Designing an antibody Fv against a BRCT domain-containing protein

The starting design is an antibody Fv whose heavy and light chains both rest on the target, a BRCT domain-containing protein from Azospirillum ramasamyi. Every structure, gain, loss and tie described here is calculated rather than measured.

Target: MPCPYQPFLAGFVTHSYAFAVTGELTGLSREAVMARILALGGSWHHSVRKDTDYLVVGHAPGATKLDTAAARRAKYGKPDTIDEAQFFAMVAASVGGTTR

Starting design: VH: EVQLQESGPSLVKPSQTLSLTCSVTGDSVSENAWSWIRKFPGNKLEYMGYIVALGNTFYHPSLKSRISITRDTSKNQHYLQLSSVTTEDTATYYCANYVTGYWGEGTLVTVSA VL: DIVLTQSPATLSVTPGDSVSLSCRASQSDDYDIHWYQQKSHESPRLLIKYDSILNSGIPSRFSGSGSGTDFTLSINSVETEDFGMYFCQQEYRHLSTFGGGTKLEIK

Computed backbone of the complex, before any changes:
């Protein structure tokens, strides 16, 4: 399943969005990813909820979270699934677009 | 090892501004998120708000008109200001790391004429 | 606003007893519950995060469970060091709310 593409990542605001994670990310633990999201003011969702905005999909993702994400997206229009590269690009854009 | 230490006056008069400092060692204030929480007499806890790595703040709605959380990254400190205090603001005030849930030792502030 | 109701307000037990502390949320499905312990003259300490995940360094006799609106902190075989206050906490849209606490005291 391809992740939705956002045409402009400049000014991405991490603190406006909630994230869940499935699978293993390259070189980072899930706790480290959670800590980064929380430090930037984003919301961490341990499970996929009706208001989860993004599901970050790493290596060997869990089928349960993928199935839940698909069901929630069909019902609520979200989450979007994104890969690790897209996630880090969003975080980088958020930092680069930080207000003074 | 991360340490959080609250400091400031222990007695504040009604209508004044309560100002507290949280000094952080072992972690970077600019790279993390930091909370203020208070405990009233009778063991009731109230989450006041927090400041995140990018400088955005999020406040409890009941305090929104009176609260300010700021930071000084060069001193590795963050601050609480609560304006127009009354005796109902008497509490023990804690700073905490928002991400890890680690709290400082707390400081009692009494609001009294 | 989200309201957390903890019960009982006070629970008197003998060391070695197993106990359950209740936290009831006024709303479900969008919240995680965290549990804190505060002993006399100490700062609150995070015990359980995200309903059931034991925080690093916390003894395994502590566990969390529940879903929806009903959450439980369990202590299997209470030790003398466990007496004190217990608070549940939830987060909602950048806000956090605490329950009123349960005092665990020696019988």
């Amino acid at each position: 399943m391809p992740c939705p593409y956002q045409p402009f990542l400049a000014g991405f605001v991490t603190h406006s969005y909630a994230f869940a994670v499935t699978g293993e990310l390259t070189g980072l633990s899930r706790e480290a990813v959670m800590a980064r999201i929380l430090a930037l003011g984003g919301s961490w969702h341990h499970s996929v909820r009706k208001d989860t905005d993004y599901l970050v999909v790493g290596h060997a993702p869990g089928a349960t979270k993928l199935d839940t994400a698909a069901a929630r997206r069909a019902k609520y229009g979200k989450p979007d699934t994104i890969d690790e590269a897209q996630f880090f690009a969003m975080v980088a854009a958020s930092v680069g677009g930080t207000t003074r | 090892e991360v340490q959080l230490q609250e400091s400031g006056p222990s007695l504040v008069k009604p209508s004044q501004t309560l100002s507290l400092t949280c000094s952080v060692t072992g972690d970077s204030v600019s790279e993390n998120a930091w909370s203020w929480i208070r405990k009233f007499p009778g063991n009731k806890l109230e989450y006041m708000g927090y400041i995140v790595a990018l400088g955005n703040t999020f406040y409890h709605p009941s305090l929104k008109s009176r609260i300010s959380i700021t930071r000084d990254t060069s001193k590795n400190q963050h601050y609480l200001q609560l304006s127009s205090v009354t005796t109902e603001d008497t509490a023990t005030y804690y700073c905490a790391n928002y991400v890890t849930g680690y709290w400082g030792e707390g400081t009692l502030v009494t609001v009294s004429a | 606003d989200i309201v957390l109701t903890q019960s009982p307000a006070t629970l008197s037990v003998t060391p070695g007893d197993s106990v359950s502390l209740s936290c009831r949320a006024s709303q479900s499905d969008d919240y995680d519950i965290h549990w804190y312990q505060q002993k006399s003259h100490e700062s609150p300490r995070l015990l359980i995060k995200y309903d059931s995940i034991l925080n690093s360094g916390i003894p395994s006799r502590f566990s969390g469970s529940g879903s929806g609106t009903d959450f439980t902190l369990s202590i299997n075989s209470v030790e003398t060091e466990d007496f004190g206050m217990y608070f549940c906490q939830q987060e909602y849209r950048h806000l956090s709310t605490f329950g009123g606490g349960t005092k665990l005291e020696i019988k």

Residues are numbered sequentially along each chain, not by an antibody scheme. The heavy loops cover a mostly nonpolar patch around target L38, A39 and L40. Light Y50 lies against target M34, W44 and H46, light H94 meets target H15, and light D32 and K49 form salt bridges with target R49 and E31, respectively. Each mutant is compared with the template, the best design so far.

Q: Heavy A33 rests against target A39. Is A to F at position 33 predicted to be favorable or unfavorable for binding?

A: Very unfavorable. No reliable pose emerges, perhaps because a ring crowds a spot that a methyl group already fills.

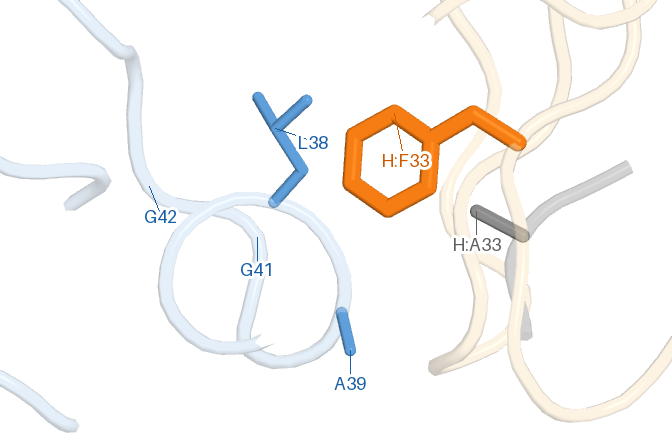
Heavy A to F at position 33 near target L38, A39 and G41, with the old side chain gray, the new one orange and the target blue. The close-ups each come from a single predicted structure, whose polar contacts are dashed; the text counts only contacts that most of the models share.

Q: Heavy N56 grazes target H15 and T99, heavy F58 leans on H15, and the light D30 backbone hydrogen-bonds to target R49. Do heavy N to Q at position 56, heavy F to Y at position 58 and light D to E at position 30 together do anything to predicted binding?

A: Yes, they weaken it. The model finds no dependable pose, and blame cannot be assigned to one swap.

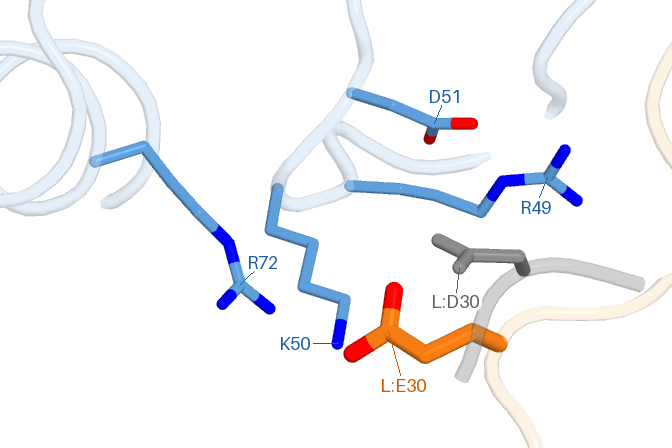
Light D to E at position 30, with target R49, K50, D51 and R72.

Q: Heavy A53 bonds backbone to backbone with target A39, light D32 pairs with target R49, and light H94 hydrogen-bonds to the target H15 backbone. Do heavy A to L at position 53, light D to F at position 32 and light H to G at position 94 weaken or strengthen modelled binding?

A: They weaken it greatly, leaving the pose uncertain. Removing two polar side chains while enlarging a close-fitting one may be too disruptive.

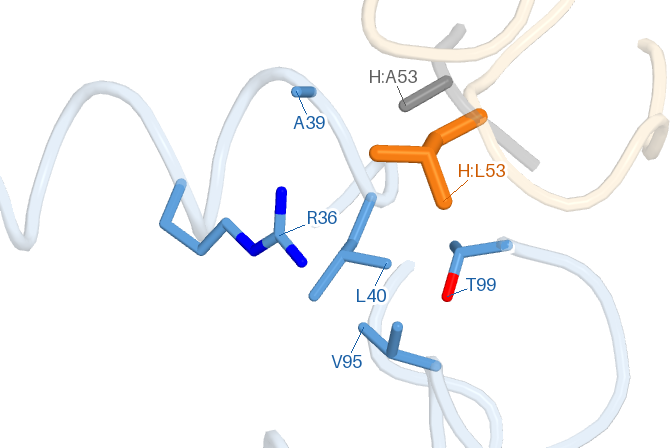
Heavy A to L at position 53, with target R36, A39, L40 and V95.

Q: Heavy E31 only brushes target A39, while light D30 and H94 hold target R49 and H15. How does a mutant with heavy E to Y at position 31, light D to N at position 30 and light H to F at position 94 stack up against the template on predicted binding?

A: Far behind, with no trustworthy pose. Phenylalanine lacks histidine's hydrogen-bonding atoms, though the other swaps could matter too.

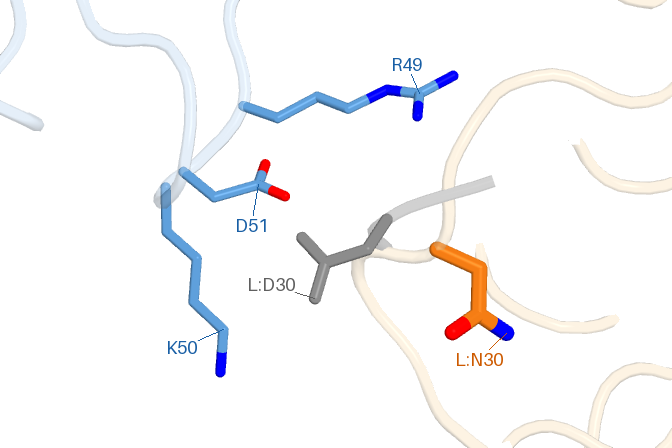
Light D to N at position 30, with target R49, K50 and D51.

Q: Heavy L54 touches target L40 and V95, heavy V99 touches target A35, L38 and A39, and light H94 meets target H15. Would you keep or drop heavy L to R at position 54, heavy V to W at position 99 and light H to Y at position 94?

A: Drop them; predicted binding suffers badly. The placement is uncertain. Charge and bulk may suit the nonpolar patch poorly, but no swap is isolated here.

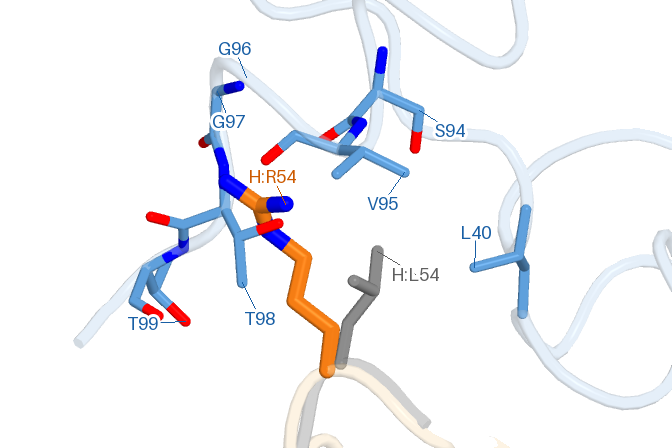
Heavy L to R at position 54, laid onto the earlier design's pose, with target L40, S94 and V95.

Q: Heavy V52 sits against target L40 and G41, light Y31 skims target R49, and light I53 rests on target H46. Are heavy V to I at position 52, light Y to Q at position 31 and light I to N at position 53 computed to be favorable or unfavorable together?

A: Unfavorable. Without a convincing pose, crowding at heavy 52 and lost packing at light 53 remain guesses.

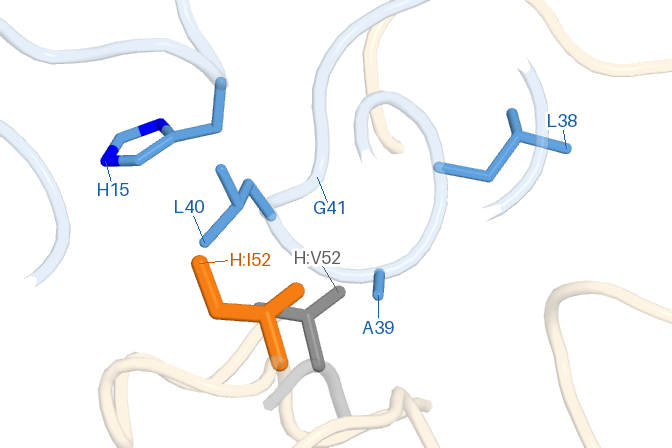
Heavy V to I at position 52, with target A39, L40 and G41.

Q: Light D51 makes no lasting target contact. Does D to N at position 51 do anything to predicted binding?

A: Yes, it strengthens it, and this mutant becomes the template. Light N51 makes no lasting contact either, but heavy N56 now packs against target H15. Removing the charge may help indirectly; the contacts do not show how.

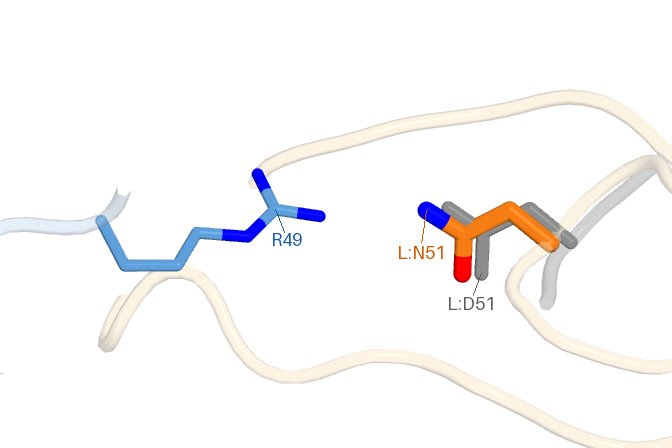
Light D to N at position 51, with target R49.

Q: Light H94 lies against target H15 and hydrogen-bonds to its backbone. Does H to Y at position 94, alone, weaken or strengthen modelled binding?

A: It weakens it. Tyrosine keeps no stable contact, and a salt bridge from light R93 to target D51 disappears. Histidine probably supplies a bonding geometry that tyrosine, phenylalanine and glycine cannot match.

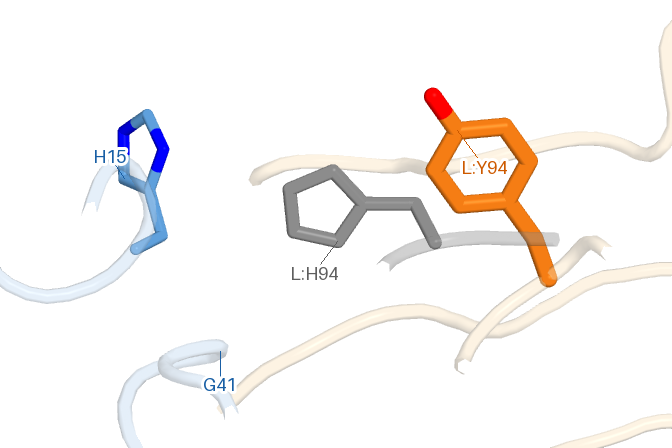
Light H to Y at position 94, with target H15 and G41.

Q: Heavy Y50 just reaches target G41. How does Y to I at position 50 stack up on predicted binding?

A: Roughly level, so the template stands. Isoleucine has no persistent contact. Heavy N56 leaves target H15, and light D29 and R93 lose salt bridges to target K50 and D51, respectively. The contacts do not explain the tie.

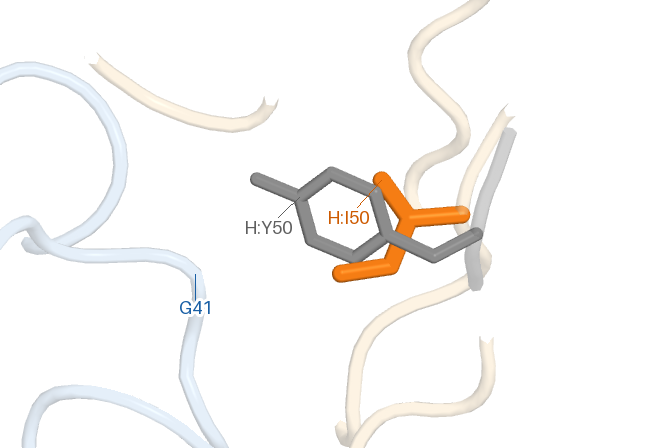
Heavy Y to I at position 50, with target G41.

Q: Heavy V52 contacts target L40 and G41. Would you keep or drop V to T at position 52?

A: Keep it; predicted binding improves, making this the template. Threonine retains L40 but not G41. It has nearly valine's shape, and its hydroxyl may be more comfortable beside the target's backbone, although no new hydrogen bond appears.

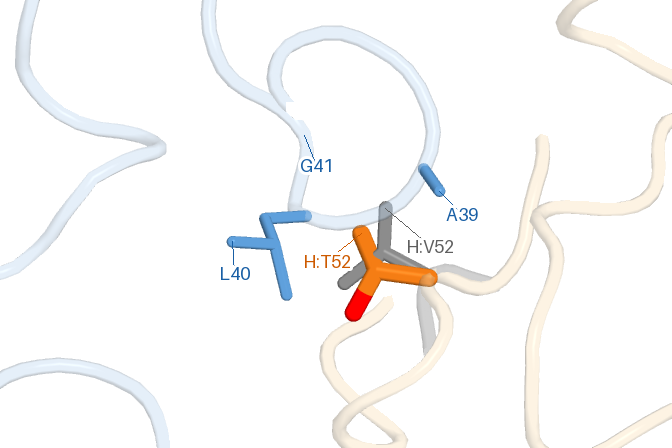
Heavy V to T at position 52, with target A39, L40 and G41.

Q: Heavy T52 rests on target L40. Is T to Q at position 52 expected to be favorable or unfavorable for binding?

A: Strongly unfavorable, with no credible pose. Polarity alone is evidently not enough, and glutamine is probably too long.

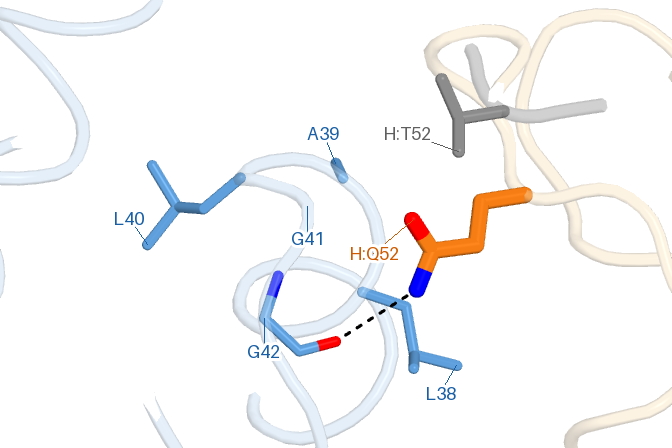
Heavy T to Q at position 52, with target L38, A39, L40 and G41.

Q: Heavy N32 grazes target A39, heavy T52 touches target L40, and light I53 touches target H46. Do heavy N to W at position 32, heavy T to I at position 52 and light I to Y at position 53 do anything to computed binding?

A: Yes, they weaken it sharply, and the pose is unresolved. All three add bulk, so crowding is plausible.

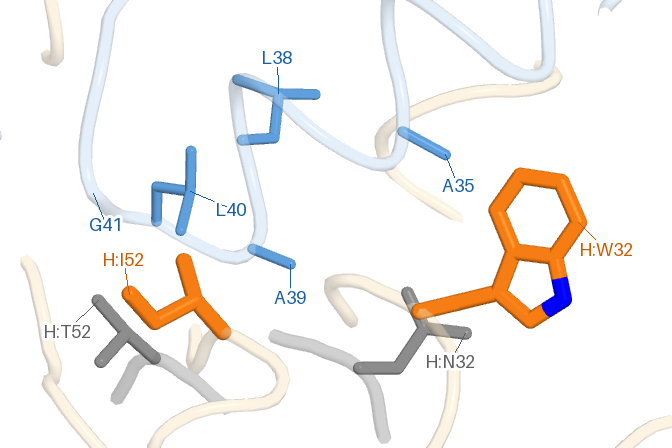
Heavy T to I at position 52 and N to W at position 32, with target A35, L38, A39 and L40.

Q: Light D30 packs against target R49, bonds to it through its own backbone and forms a salt bridge with target R72. Light E91 and S96 have no lasting contacts. Do the light swaps D to E at position 30, E to I at position 91 and S to T at position 96 weaken or strengthen predicted binding?

A: They strengthen it, and all three enter the template. Light E30 keeps the R49 packing and R72 bridge and trades the R49 hydrogen bond for one to the target K50 backbone, though it lies near the like-charged target D51. Light I91 and T96 make no steady contact, while heavy L54 gains packing against target V95. Glutamate's reach may help, but it also appeared in an earlier losing mutant, so the credit stays with the trio.

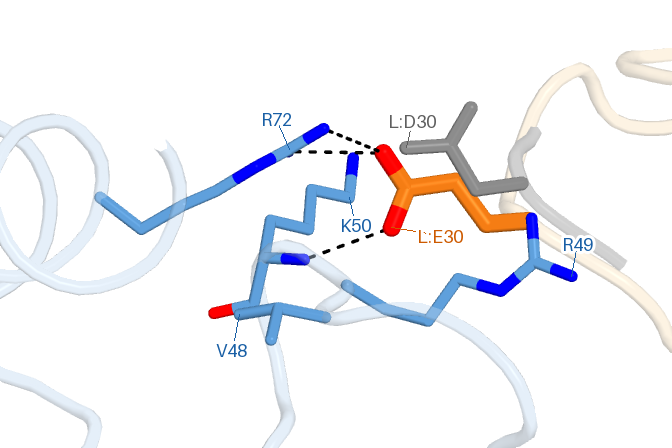
Light D to E at position 30, with target V48, R49, K50 and R72.

Q: Heavy A33 sits against target A39. How does A to Y at position 33 stack up on modelled binding?

A: Behind the template. Tyrosine touches target L38 and A39, and light Y31 gains hydrogen bonds to target H45 and D51, but heavy V99 loses A39. As with phenylalanine, the ring may disturb a close fit.

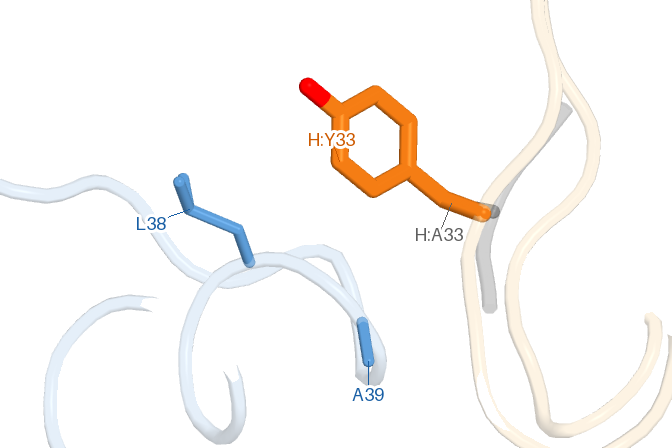
Heavy A to Y at position 33, with target L38 and A39.

Q: Heavy F58 leans on target H15. Would you keep or drop F to H at position 58?

A: Drop it; predicted binding suffers. Histidine hardly reaches H15, and heavy N56 loses it too. Heavy E31 gains a salt bridge to target R36 and heavy T52 reaches target G41, but these apparently cannot replace the larger nonpolar ring's packing.

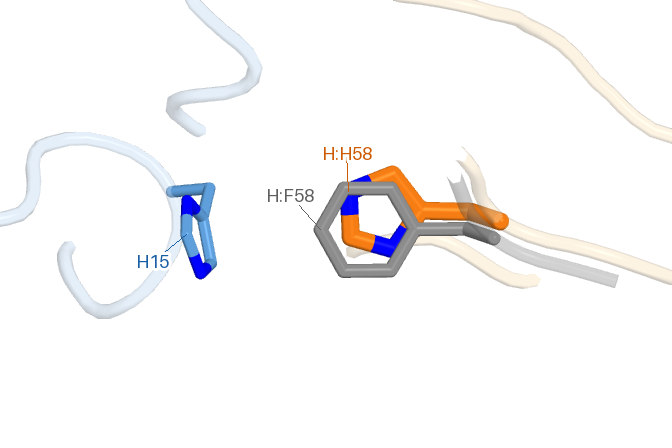
Heavy F to H at position 58, with target H15.

The best design carries heavy T52 and light E30, N51, I91 and T96. Its predicted binding is far better than the start's, with a confidently modelled interface.

Final design: VH: EVQLQESGPSLVKPSQTLSLTCSVTGDSVSENAWSWIRKFPGNKLEYMGYITALGNTFYHPSLKSRISITRDTSKNQHYLQLSSVTTEDTATYYCANYVTGYWGEGTLVTVSA VL: DIVLTQSPATLSVTPGDSVSLSCRASQSDEYDIHWYQQKSHESPRLLIKYNSILNSGIPSRFSGSGSGTDFTLSINSVETEDFGMYFCQQIYRHLTTFGGGTKLEIK

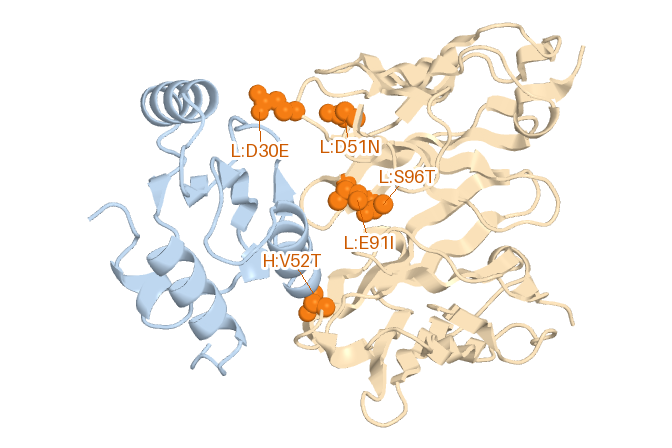
The final complex, with the target pale blue, the binder pale orange and the changed side chains as orange spheres.

The predictions favor a close fit over target A35, L38, A39 and L40: small heavy A33 and A53, compact T52, and hydrophobic L54, Y98 and V99. Target H15 is best served by nonpolar, aromatic heavy F58 and hydrogen-bonding light H94, with heavy N56 alongside. Light Y50 supplies a ring against target M34, W44 and H46, with light I53 also on H46.

The charged region favors complementary partners: acidic light E30 near target R49, K50 and R72, and basic light R93 against target D51 and D53, with light Y92 hydrogen-bonding to that D51. Just off the interface, neutral asparagine is preferred to aspartate at light 51. The models argue against rings at heavy 33, longer side chains at heavy 52, and replacing heavy F58 or light H94.